A binder for this site has to cover greasy leucine and aromatic side chains while also accommodating charged residues and exposed backbone, which give up water only at a cost. The surface belongs to 2-amino-4-hydroxy-6-hydroxymethyldihydropteridine pyrophosphokinase, a folate-pathway enzyme from Sphingorhabdus, and the binder is a 73-residue minibinder. All structures and outcomes here are computed, and none has been checked by experiment.

Target sequence: MTHATTQLYIIALGSNQYLPKYGGPDKILMRAAEILECDEIDVLSFSKIITSRAIGPSKRNYANAAALICTPLPPQKLLRHLKNTENLFGRKSRKGADIGQKWRSRPLDLDIITWSGGCFVGDSPSLIIPHPMMTNRDFVLGPAAQIAGKWRDPHSGFSISQIFFQKNRSKPLDQFGKGL

Starting binder: MRRFRFFSPGRNIIIDLFFEAADSPDAPEIPDFAEIEEELRRRGLPPEEIEIAREAYEFLEKLFPEFRALRRR

Each trial makes one change to the binder and compares it with the baseline, the best design so far.

## Trial 1

Problem: Does Phe7Met, in the binder's opening loop, help or harm predicted binding?

Solution: It harms it. Phe7 makes a backbone-to-backbone hydrogen bond with target Phe46 and rests against target Gln146. With methionine, the binder cannot be placed reliably. Backbone bonding needs no particular side chain, but a flexible one may steady the loop less well.

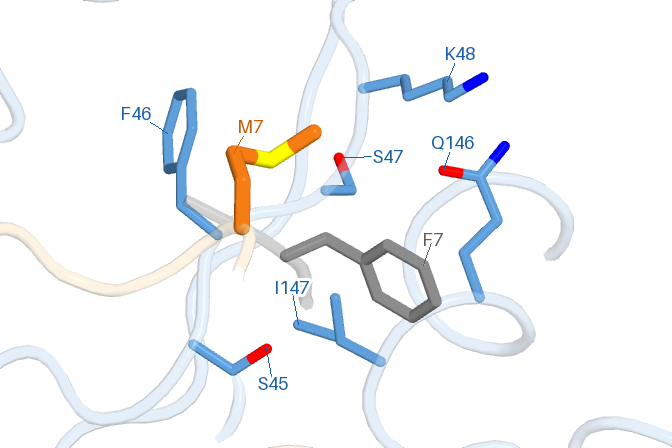
Phe7Met near target Phe46 and Gln146, with the old side chain gray, the new one orange and target residues blue. Each close-up shows one of several predicted models, with close polar atoms joined by dashes; the discussion ignores those that don't recur across predictions.

## Trial 2

Problem: How does Glu20Asn, in the binder's first helix, alter predicted recognition of the target?

Solution: Recognition worsens sharply. Glu20 lies against target Lys150 and forms a salt bridge with it. Asparagine is shorter and neutral, so losing that charge pair probably explains why the variant finds no dependable position.

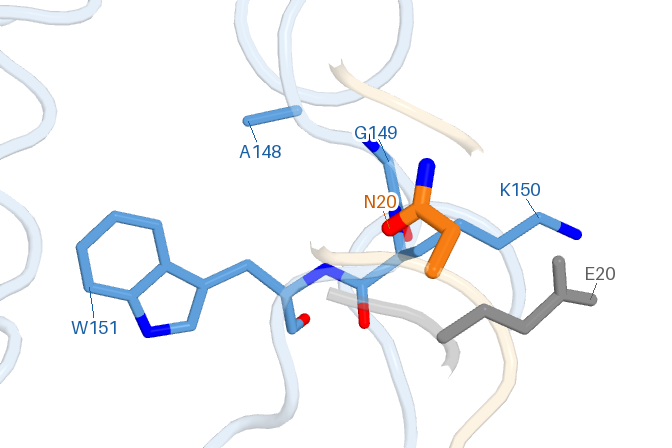
Glu20Asn, laid onto the earlier pose, near target Gly149, Lys150 and Trp151.

## Trial 3

Problem: With Ile15Gln in the first helix, would the modelled complex be more or less stable?

Solution: Much less stable. Ile15 meets target Leu68, one hydrocarbon against another. Glutamine brings an amide that would likely lack partners there, and the binding arrangement becomes uncertain.

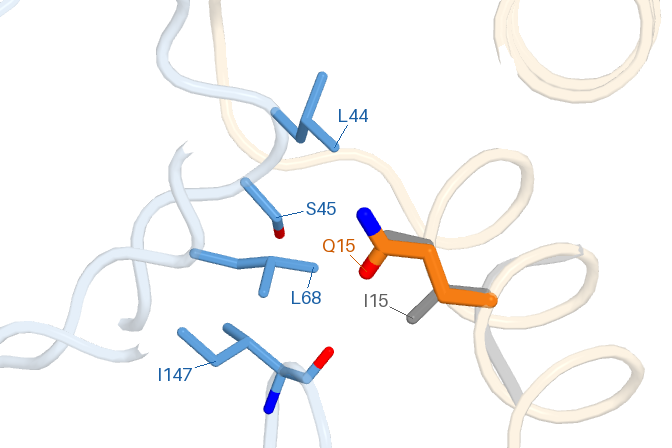
Ile15Gln, laid onto the earlier pose, near target Leu44, Leu68 and Ile147.

## Trial 4

Problem: Is the Ile15Lys variant predicted to out-bind the baseline?

Solution: No, it falls far short, and no trustworthy complex emerges. Lysine has a hydrocarbon stem, but it ends in a charge that is costly to bury. Together with glutamine, it suggests that target Leu68 needs a nonpolar neighbour.

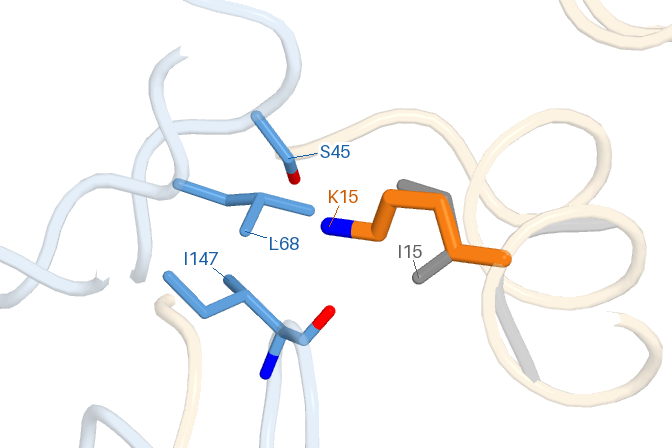
Ile15Lys, laid onto the earlier pose, near target Ser45, Leu68 and Ile147.

## Trial 5

Problem: Is Asn12Asp, early in the first helix, expected to help or harm binding?

Solution: It harms it greatly, leaving the binder's placement in doubt. Asn12 hydrogen-bonds to the backbone of target Gln146. Aspartate has nearly the same shape but cannot donate a hydrogen bond from its side chain, so it may present a negative charge to a carbonyl oxygen.

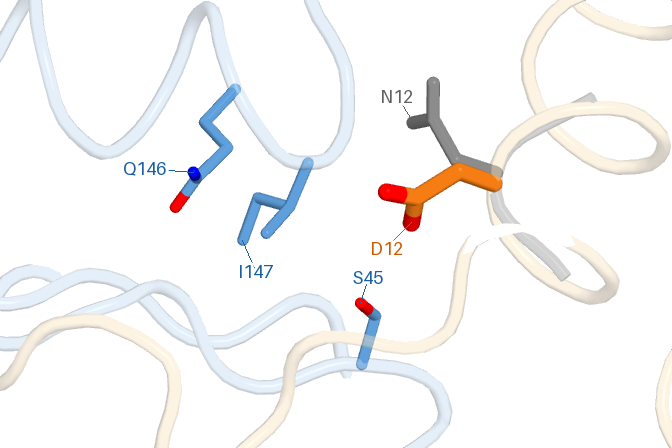
Asn12Asp, laid onto the earlier pose, near target Gln146 and Ile147.

## Trial 6

Problem: What does Arg5Ile, in the opening loop, do to predicted recognition?

Solution: Recognition is essentially unchanged. Arg5 shares a backbone hydrogen bond with target Phe46, whereas Ile5 only grazes that residue, and binder Phe6 loses its contact with it too. Meanwhile, binder Phe7 reaches target Ile147, and binder Asn12 gains a hydrogen bond to the Ile147 backbone. The losses and gains appear to cancel, so the baseline keeps Arg5.

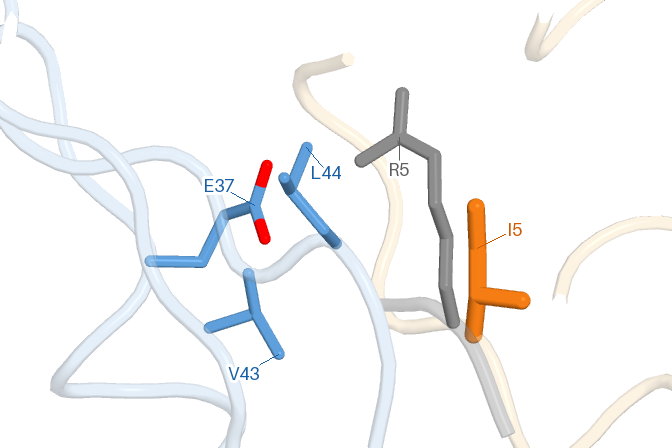
Arg5Ile near target Glu37, Val43 and Leu44.

## Trial 7

Problem: If Phe19Tyr goes into the first helix, is the computed complex more or less stable?

Solution: Far less stable. Phe19 nestles among target Leu8, Leu68, Lys150 and Trp151. Tyrosine adds only a hydroxyl, yet the variant has no convincing fit. This largely nonpolar spot may offer neither room nor a partner for the extra group.

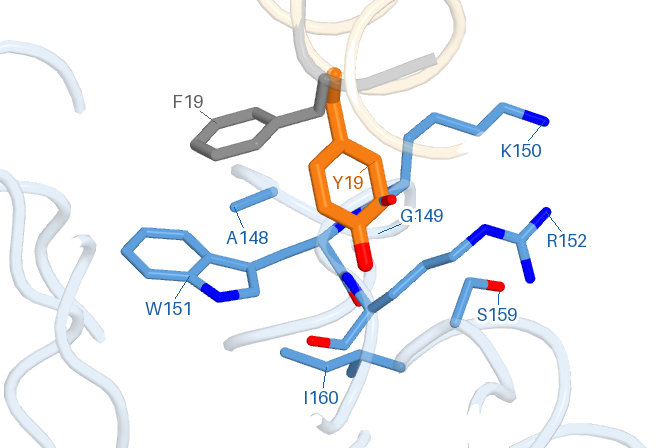
Phe19Tyr, laid onto the earlier pose, near target Lys150, Trp151 and Arg152.

## Trial 8

Problem: Can the Phe7Trp variant out-bind the baseline in the prediction?

Solution: No, it trails by a wide margin. Phenylalanine's contacts with target Phe46 and Gln146 give way to an unresolved interface. The larger double ring may crowd the loop out of position, and being aromatic is evidently not enough.

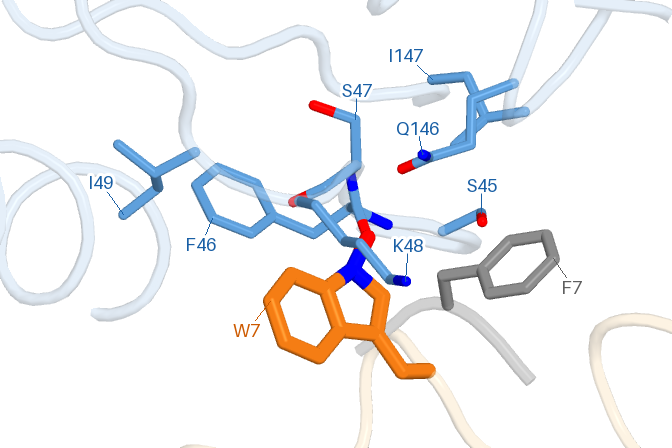
Phe7Trp near target Phe46, Lys48 and Gln146.

## Trial 9

Problem: Does Phe7His help or harm modelled binding?

Solution: It harms it, though less than tryptophan does. Histidine keeps a flat ring, but a smaller and more polar one. It may sit less well against target Gln146, though the variant's placement is too uncertain to show this.

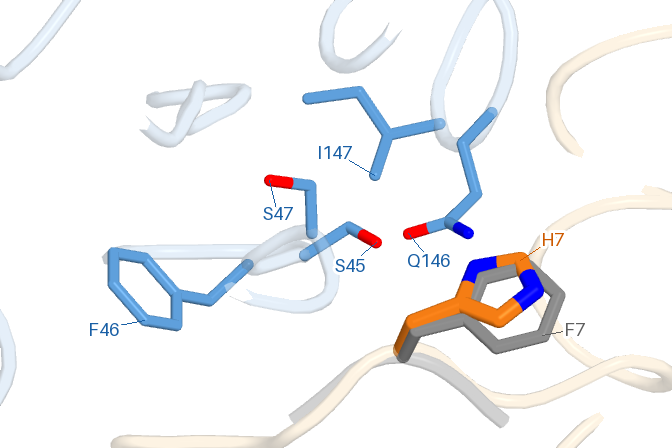
Phe7His near target Phe46, Gln146 and Ile147.

## Trial 10

Problem: How does Asp16Gln, in the first helix, affect computed recognition?

Solution: Recognition becomes much worse, with no well-defined complex. Asp16 touches target Lys150. It forms no salt bridge in the model, but its negative charge may still attract the lysine, which the longer, neutral glutamine cannot do as strongly.

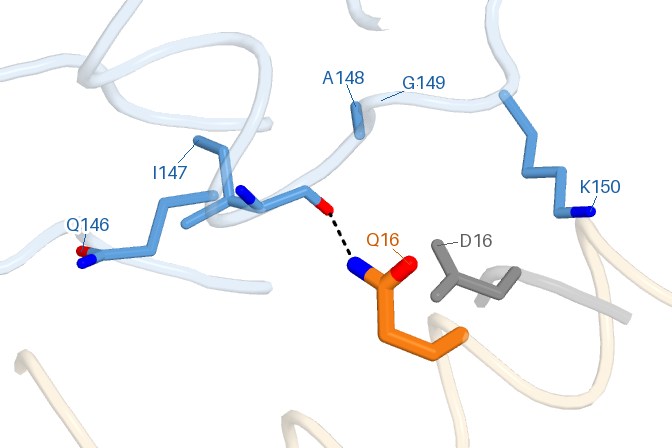
Asp16Gln near target Ile147, Gly149 and Lys150.

## Trial 11

Problem: Would Phe19Glu make the predicted complex more or less stable?

Solution: Much less stable, and the binder has no settled position. Glutamate could in principle pair with target Lys150, but it removes the ring that covers target Leu8, Leu68 and Trp151. As with tyrosine, a polar group seems poorly suited here.

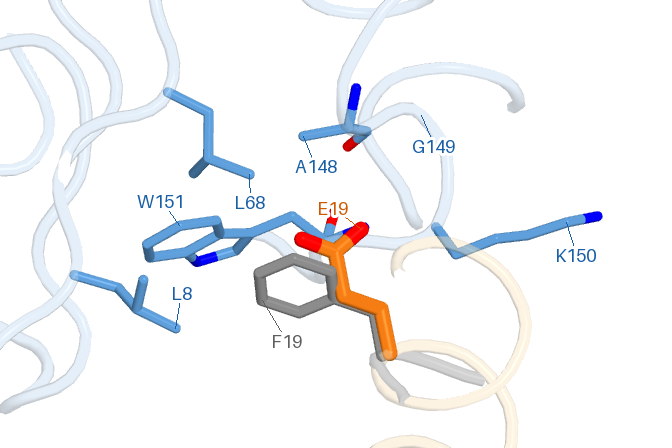
Phe19Glu, laid onto the earlier pose, near target Leu8, Leu68, Lys150 and Trp151.

## Trial 12

Problem: Is the Asp16Ser variant expected to out-bind the baseline?

Solution: No, it falls well short, and its contacts cannot be read with confidence. Serine is smaller than aspartate and glutamine is larger, yet both fare badly. Their shared lack of a negative charge beside target Lys150 is the simplest inference.

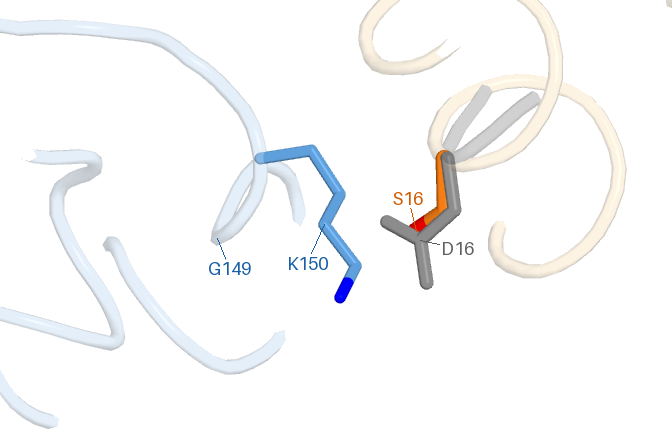
Asp16Ser, laid onto the earlier pose, near target Gly149 and Lys150.

## Trial 13

Problem: Is Phe7Thr predicted to help or harm binding?

Solution: Neither, really. Thr7 keeps the backbone hydrogen bond with target Phe46, trades the ring's contact with target Gln146 for a hydrogen bond to its backbone, and touches target Ile147. Binder Phe4 also gains contact with target Met30, and binder Leu60 with target Leu44. These gains may offset the loss of the ring, and threonine's branched shape suits an extended backbone. The baseline keeps Phe7.

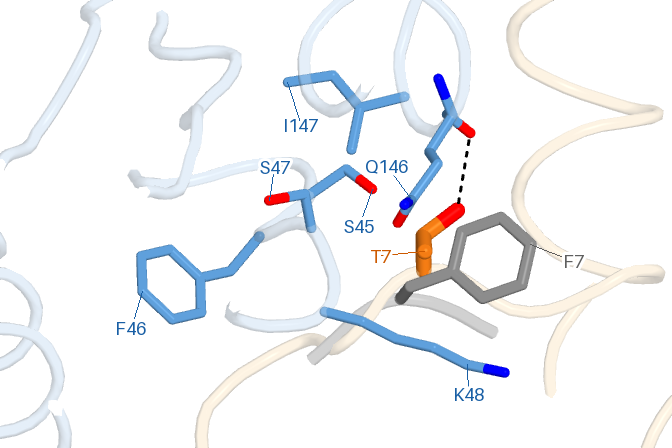
Phe7Thr near target Phe46, Gln146 and Ile147.

## Trial 14

Problem: How does Asp23Ala, in the first helix, alter predicted recognition?

Solution: Recognition improves greatly. Asp23 lies against target Arg152 without forming a salt bridge, and Ala23 touches the same residue, so the contacts alone do not explain the gain. Alanine favors helices and may spare the cost of stripping water from an unpaired carboxylate. Asp23Ala is carried into the baseline.

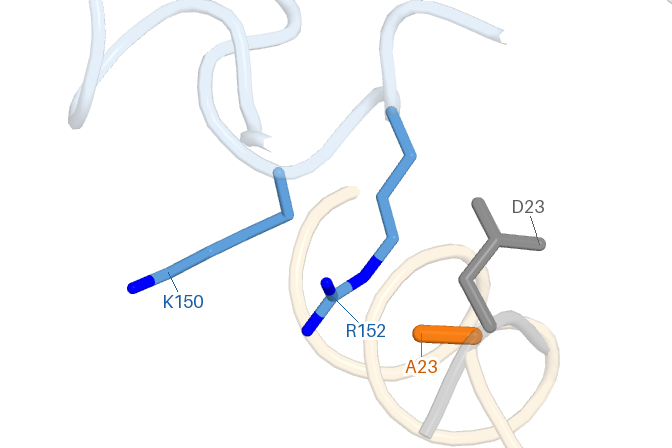
Asp23Ala near target Lys150 and Arg152.

## Trial 15

Problem: With Arg11Lys in the first helix, would the modelled complex be more or less stable?

Solution: More stable. In the Ala23 baseline, Arg11 only leans on target Ser45. Lys11 keeps that contact, rests against target Leu44 and hydrogen-bonds to its backbone, a bond that arginine made in the starting design. Binder Phe4 also gains contact with target Leu44, and binder Phe7 with target Ile147. The charge is the same, so lysine's slimmer tip may simply fit this strand better. Arg11Lys is carried forward.

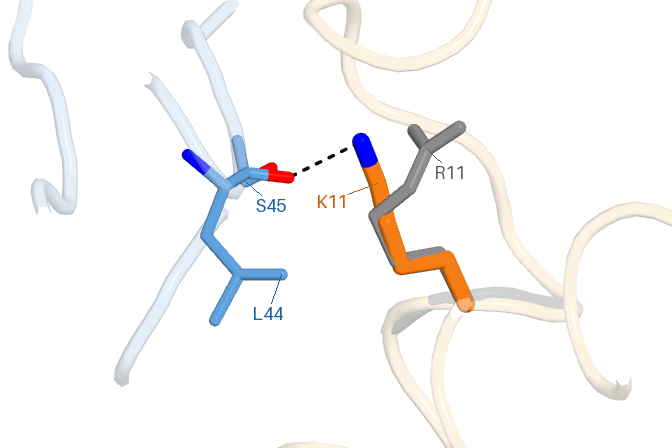
Arg11Lys near target Leu44 and Ser45.

## The resulting design

The best design overall combines Asp23Ala and Arg11Lys. It is predicted to bind far better than the starting binder, and its interface is modelled with confidence.

Final binder: MRRFRFFSPGKNIIIDLFFEAAASPDAPEIPDFAEIEEELRRRGLPPEEIEIAREAYEFLEKLFPEFRALRRR

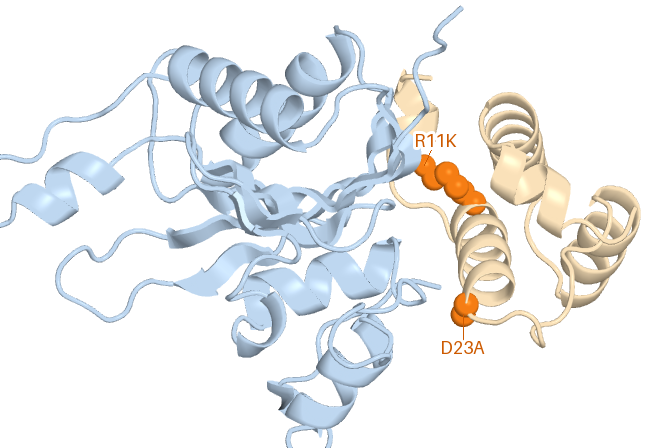
The whole final complex, with the target pale blue, the binder pale orange and the side chains that differ from the start as orange spheres.

## What this target wants

The predictions favor a nonpolar core in the binder's first helix, with Ile15 against target Leu44 and Leu68, and Phe19 among target Leu8, Leu68, Lys150 and Trp151. Binder Phe59 and Phe64 extend this cover to target Cys70, though neither is tested by a change.

Around that core, they favor the binder's acidic Asp16 and Glu20 beside target Lys150, the Asn12 amide at the backbone of target Gln146, and Lys11 at the backbone of target Leu44. At binder position 23, small, neutral alanine is preferred to aspartate, despite the neighbouring target Arg152.

The binder's opening loop pairs with the backbone of target Phe46 through positions 5 and 7. Position 5 accepts isoleucine as well as arginine, which forms a salt bridge with target Glu37 in the final model. Position 7 does about equally well with phenylalanine or threonine.

The predictions argue against polar or charged groups at binder positions 15 and 19, neutral replacements at 16 and 20, aspartate at 12, and methionine, histidine or especially tryptophan at 7.